The target is shikimate kinase from the Terrabacteria group: MQNIILTGFMGTGKTTVGRLLAEKLKLPFVDVDAAIEAREGTSINDIFAQKGEAYFRRLETEVLREILAQDGQVIAAGGGILLKEENREMLRRRGKLVCLTASPAVIFQRLQSKKDRPLLSASPSVMKERIEQLLAARESLYRQVAIQVNTDFKEPEEVAAAIAALINETGI

The starting design is an 83-residue minibinder: MPRSDLTPEERRLARALERAFAERGIDAFENIPPEEREAIYEFLARLLAAGDGPDLFEVLMLVTGKAKDAQDLMRLLREAARE

Predicted starting complex, target first:
């Protein structure tokens, strides 16, 4: 049984959808970022603040390799994990990679309302534009992922069910 | 007038961000009216509170244009969040 790996930009619901998908498939759920935090004994924000990006990216690859030594998991991985070719190669070899997508407007809305926070009354369109720029810069990496699932206007449960159906249809 | 949709912690973090941008000379938003800039800092404060570290760092990289500035902002925000 292969691993199922969810990736995508922030605000696409990787962790929430991944947990629901794991429940539906009766598989263990692993979040790469949570595994990094457990290994280091501190938050990812602290790792970036104290050690910087280069250190985090090396640690991310090491933890990913350890997770992928096993099969039969649902894995949530950050969109930045695709930046390194080594990571992309491991992901392709060790499971079915699924990219969750969302429009910049939907991502922007979801990021404002995380943890049930209400939307900001003054919506900063400049931040929406910045999200668009970052998504555009990553577009070629995301497009390389064979399975893409759009999350716009869908509940996490609906997205998880769609992924489960796709996996069932392709004989995973 | 305080924004009713923010927690006291979010308002404190947004003010810390504004000071940090000014102190470091980060001019990404200098051409934007002050009330819109305040909303940007509030949005960034929410991202920090949500704990989405890898993608937050990349948003800060885009905003600042420099990895050092992005790292320094994350350190400042982490320290402010602990108060």
């Amino acid at each position: 049984m292969q691993n199922i790996i969810l990736t995508g930009f922030m605000g696409t619901g990787k962790t929430t959808v991944g947990r629901l998908l794991a429940e539906k498939l009766k598989l263990p759920f692993v979040d790469v970022d949570a595994a990094i935090e457990a290994r280091e004994g501190t938050s990812i924000n602290d790792i970036f603040a104290q050690k910087g990006e280069a250190y985090f990216r090396r640690l991310e690859t090491e933890v990913l390799r350890e997770i992928l030594a096993q099969d039969g998991q649902v894995i949530a991985a950050g969109g930045g994990i695709l930046l390194k070719e080594e990571n992309r190669e491991m992901l392709r070899r060790r499971g079915k990679l699924v990219c969750l997508t969302a429009s910049p407007a939907v991502i922007f809305q979801r990021l404002q309302s995380k943890k049930d926070r209400p939307l900001l009354s003054a919506s900063p369109s400049v931040m929406k534009e910045r999200i668009e720029q970052l998504l555009a810069a990553r577009e070629s990496l995301y497009r390389q992922v064979a399975i893409q699932v759009n999350t716009d206007f869908k509940e996490p449960e609906e997205v998880a069910a769609a992924i489960a159906a796709l996996i069932n249809e392709t004989g995973i | 007038m305080p924004r009713s949709d923010l927690t006291p912690e979010e308002r404190r973090l947004a003010r810390a961000l504004e000071r940090a941008f000014a102190e470091r000379g980060i001019d990404a938003f200098e051409n934007i009216p002050p009330e819109e800039r305040e909303a940007i800092y509030e949005f960034l404060a929410r991202l920090l509170a949500a704990g989405d570290g890898p993608d937050l760092f990349e948003v800060l990289m885009l905003v600042t244009g420099k990895a050092k500035d992005a790292q320094d902002l994350m350190r400042l925000l982490r320290e402010a969040a602990r108060e």

The site offers two nonpolar patches, one around target I44, F48 and F56, the other around F108, L111, V126 and M127. It also includes target M10 and charged residues such as D46, R130 and R138. The binder meets it mainly with helices 3, 4 and 5. Every structure and binding outcome here is predicted from a computer model of the interface, not measured.

## Step 1: R46N and V63I

R46N with V63I makes predicted binding far weaker. In helix 3, binder R46 hydrogen-bonds to the backbone of target Q112 and P118, while V63 in helix 4 rests on target M127. The variant cannot be placed reliably. Asparagine may be too short to replace arginine, but neither mutation is tested alone.

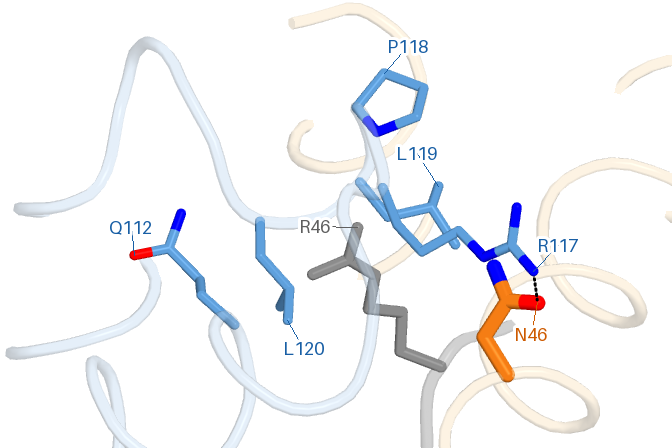
R46N near target Q112 and R117 to L120, with the old side chain gray, the new one orange and target residues blue. In every panel, a dashed line is a polar contact in that particular model; some don't hold up in repeat predictions, and the text doesn't count them.

## Step 2: E10R and G51T

The E10R, G51T variant is expected to lose much of its affinity, and no dependable complex emerges. Binder E10 in helix 1 forms a salt bridge with target R117, which an arginine would plausibly repel. Binder G51 has no steady contact, though its loop may need glycine's flexibility.

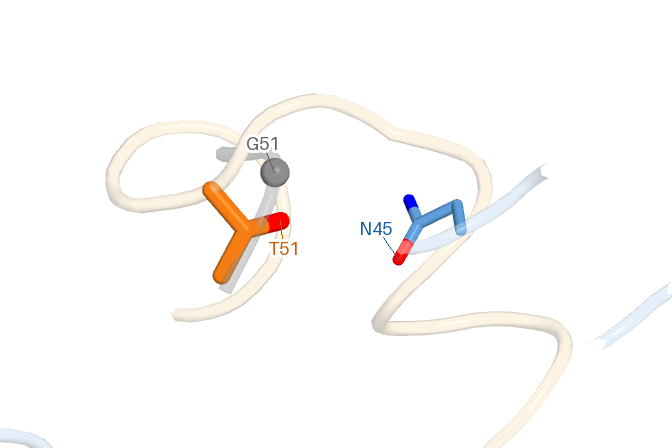
G51T near target N45, overlaid on the earlier design's pose.

## Step 3: P54T and F57W

With P54T and F57W, modelled binding improves, and this variant becomes the running best. Both helix 4 positions keep their target partners: I44, F48 and F56 for threonine, F48 and E53 for tryptophan. The larger ring may cover that surface better, though the gain belongs to the pair.

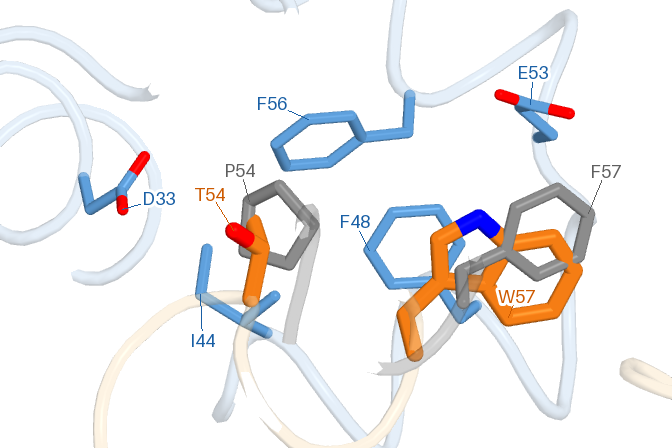
P54T and F57W with target D33, I44, F48, E53 and F56.

## Step 4: D55S and M74W

D55S and M74W make computed binding much weaker. In the running best, binder D55 pairs with target K114, and M74 in helix 5 lies against target N45, F48 and A49. The variant's placement is uncertain. Losing the charge, or forcing a rigid ring into methionine's space, could be responsible.

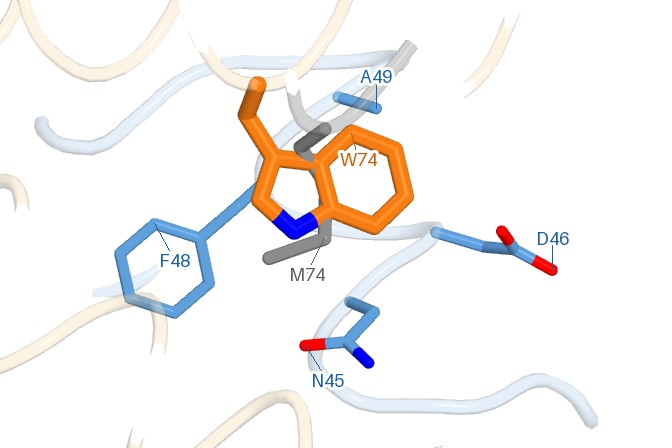
M74W with target N45, D46, F48 and A49.

## Step 5: E36K and R46E

The E36K, R46E variant is predicted to lose affinity. In helix 3, binder E36 hydrogen-bonds to target S125 and the backbone of S125 and V126, whereas lysine only leans on target A122. Binder position 46 gives up target P118 and L120 and just grazes L119. Both charge reversals remove hydrogen bonds, a likely cost.

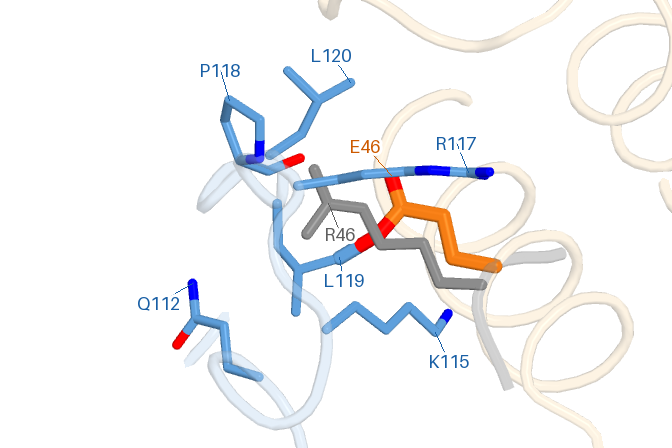
R46E with target Q112, K115 and R117 to L120.

## Step 6: L56Y and W57F

With L56Y and W57F, modelled binding deteriorates sharply versus the running best. In helix 4, position 56 still touches target N45, and position 57 still meets target F48 and E53. These unchanged partners do not explain the drop, although the smaller ring at 57 or the bulkier tyrosine may fit less well.

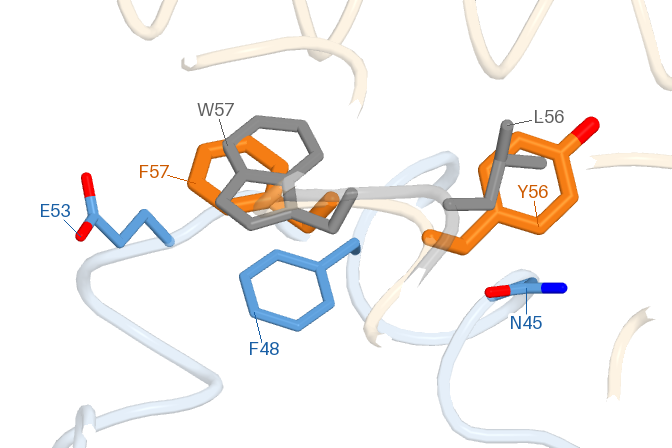
L56Y and W57F with target N45, F48 and E53.

## Step 7: S4I and G53Y

S4I with G53Y greatly weakens predicted binding, leaving no trustworthy bound arrangement. Binder loop residue S4 only brushes target L120 and S121, and G53 in helix 4 skims target D33, I44 and N45. A tyrosine may not fit where glycine comes so close.

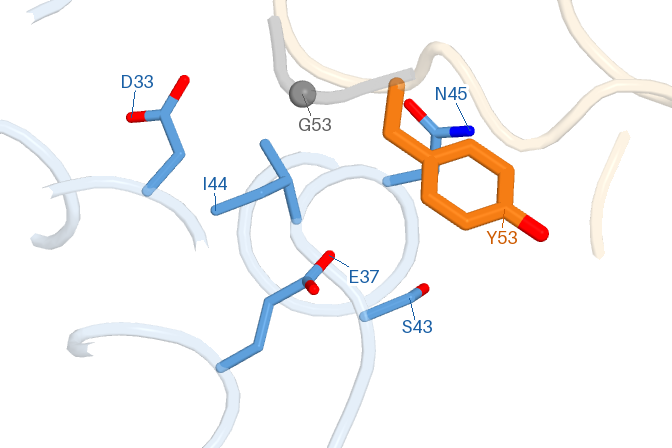
G53Y overlaid on the earlier pose, near target D33, E37, S43, I44 and N45.

## Step 8: D27P and F43I

The D27P, F43I variant is expected to gain affinity, and it becomes the running best. In helix 3, isoleucine keeps phenylalanine's contacts with target F108, L111 and Q112 but releases L120 and M127. Position 27 in helix 2 has no steady contact before or after.

Elsewhere, binder I32 moves from target V126 to R130, binder P33 and E36 settle against V126, and binder E10 loses its salt bridge. This suggests a modest reseating, which either mutation could cause.

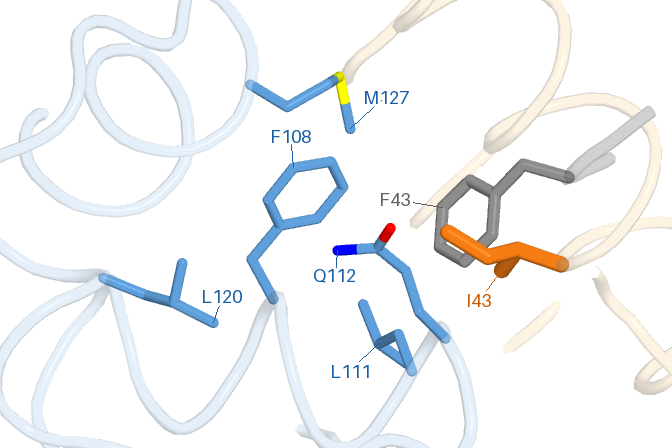
F43I with target F108, L111, Q112, L120 and M127.

## Step 9: A28L and A81R

With A28L and A81R, computed binding falls below the running best. The backbone of binder A28 in helix 2 hydrogen-bonds to target R130, whereas leucine holds no steady contact. The new arginine in helix 5 only grazes target N45. The lost bond may outweigh a new salt bridge between binder D55 and target K14.

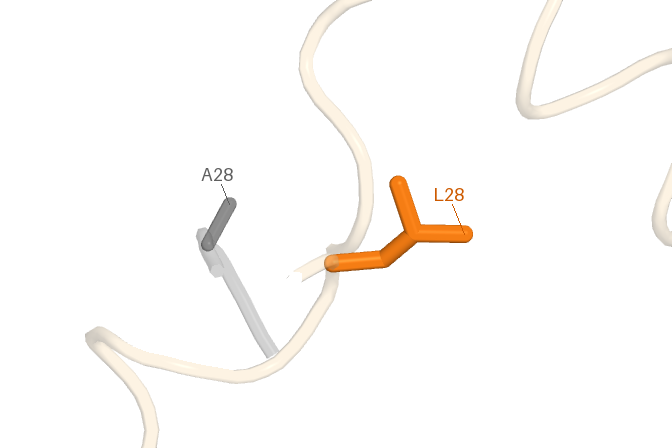
A28L, with the old binder laid onto the new pose and no target residue close enough to draw.

## Step 10: N31D and D52R

N31D and D52R make predicted binding far weaker, with no reliable placement. Beforehand, binder N31 in helix 2 lightly touches target V126 and R130, and binder loop residue D52 brushes target N45. Such faint contacts do not explain the loss, though both mutations alter charge.

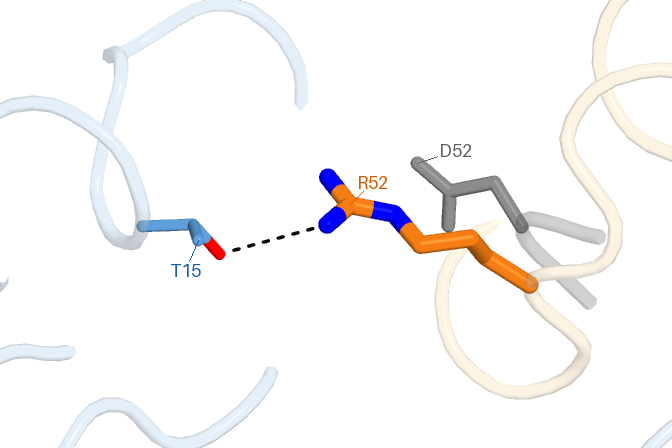
D52R with target T15.

## Step 11: I32M and A81R

The I32M, A81R variant is predicted to lose affinity. Binder loop position 32 trades target R130 for V126, while its neighbour P33 loses V126, so methionine may displace a useful contact. Position 81 has no steady partner either way, but an indirect effect remains possible.

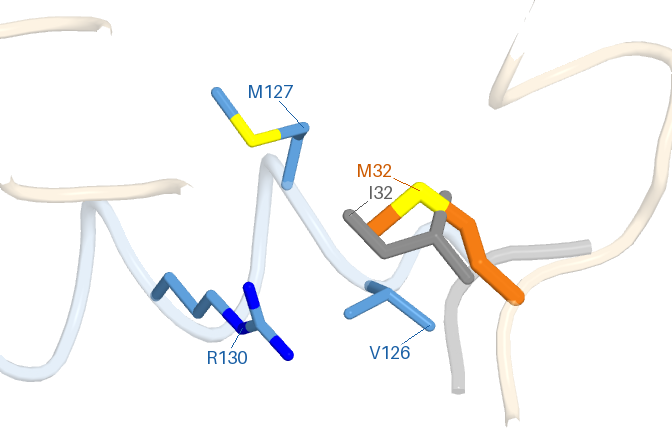
I32M with target V126, M127 and R130.

## Step 12: P33N and R46M

With P33N and R46M, modelled binding deteriorates greatly, and the complex is poorly defined. In the running best, binder P33 sits on target V126, while binder R46 now only skims target L111, Q112 and S113. Removing proline may loosen its loop, and arginine's charge may still matter.

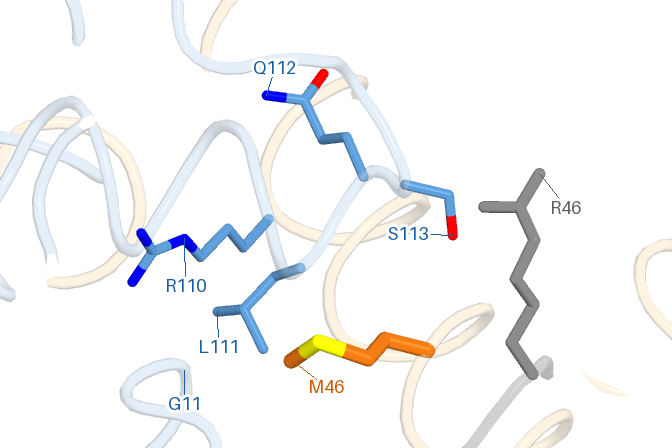
R46M overlaid on the earlier pose, near target G11 and R110 to S113.

## Step 13: I40V and V59W

I40V with V59W makes computed binding much weaker and yields no convincing fit. Binder I40 in helix 3 rests on target M127, and V59 in helix 4 on target M10. Shortening the first may leave a gap, while enlarging the second may crowd the target loop.

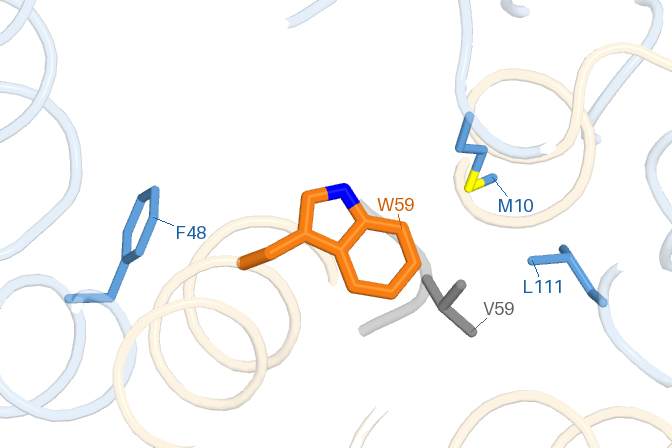
V59W overlaid on the earlier pose, near target M10, F48 and L111.

## Step 14: I43V and W57H

The I43V, W57H variant is expected to lose a great deal of affinity. Valine keeps target L111 and Q112 but no longer reaches F108. Histidine still meets target F48 and E53, with a smaller, more polar ring. Binder I32, P33 and A39 also lose contacts, suggesting a wider loosening.

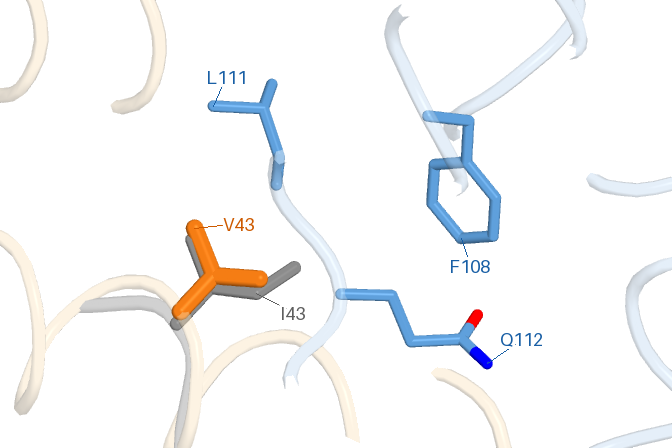
I43V with target F108, L111 and Q112.

## Step 15: W57R and L62V

With W57R and L62V, predicted binding drops far below the running best, and the binder's position is unresolved. In helix 4, W57 covers target F48 and E53, and L62 nestles among target M10, M127, R130 and L134. Arginine lacks the broad aromatic face and valine lacks leucine's reach, so both patches may suffer.

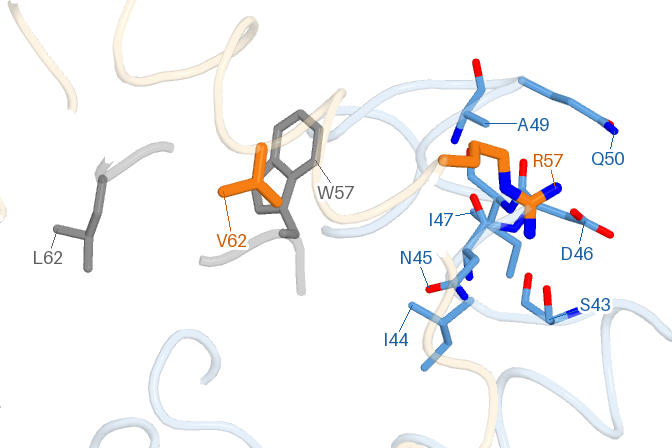
W57R and L62V overlaid on the earlier pose, with target S43 to I47, A49 and Q50.

## Step 16: I40T and I43V

I40T and I43V make modelled binding weaker. In helix 3, threonine hardly reaches target M127, and valine lets go of target F108 and L111, only brushing Q112. New contacts form elsewhere, but they apparently cannot replace the nonpolar packing of the isoleucines.

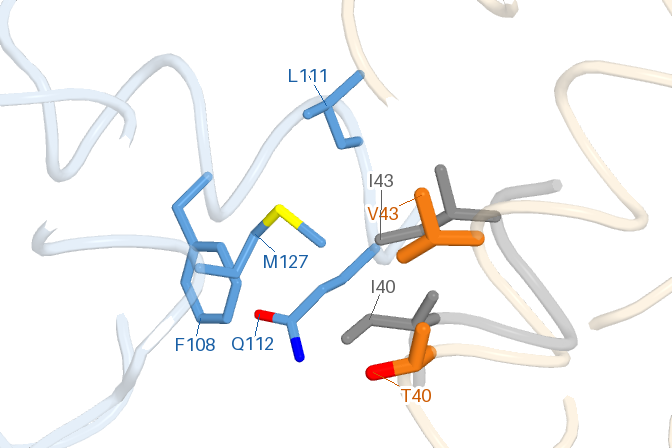
I40T and I43V with target F108, L111, Q112 and M127.

## The final design

The best design overall comes from step 8: MPRSDLTPEERRLARALERAFAERGIPAFENIPPEEREAIYEILARLLAAGDGTDLWEVLMLVTGKAKDAQDLMRLLREAARE

It carries D27P, F43I, P54T and F57W. Its interface is modelled with confidence, and it is predicted to bind far better than the start.

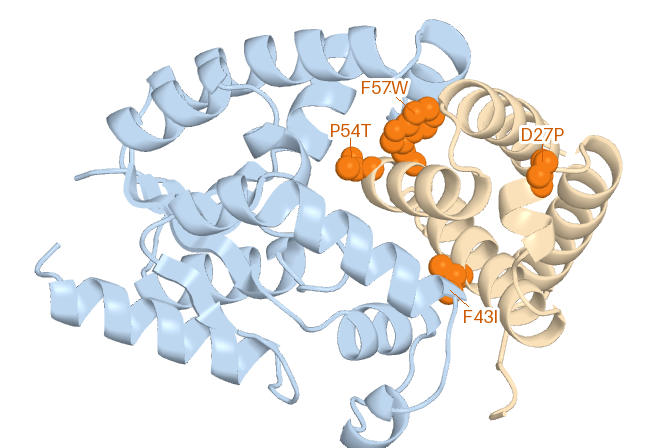
The whole final complex, target pale blue and binder pale orange, with side chains that differ from the start as orange spheres.

## What this target wants

The predictions favor closely sized nonpolar side chains on helices 3 and 4. Binder I40 and V63 meet target M127, binder I43 meets target F108 and L111, and binder V59 and L62 meet target M10. Tryptophan is the favored residue at binder position 57, over target F48 and E53. Binder I32 and P33 extend the packing to target R130 and V126, and binder M74 to target F48 and A49.

Polar contacts surround this core in the favored model. Binder E36 hydrogen-bonds to target S125 and the adjoining backbone, binder T54 to target D33, and the backbone of binder A28 to target R130. Binder Q71 and R75 bond to the backbone of target A49. Salt bridges join binder E58 to target R57 and R138, and binder R78 and R82 to target D46.

The predictions disfavor shrinking binder positions 40, 57 or 62, going below isoleucine's size at 43, placing large aromatic rings at 53, 59 or 74, reversing the charge at 36 or 52, and replacing R46. Because every step changes two residues, these preferences are inferred from pairs and remain unproven for any single position.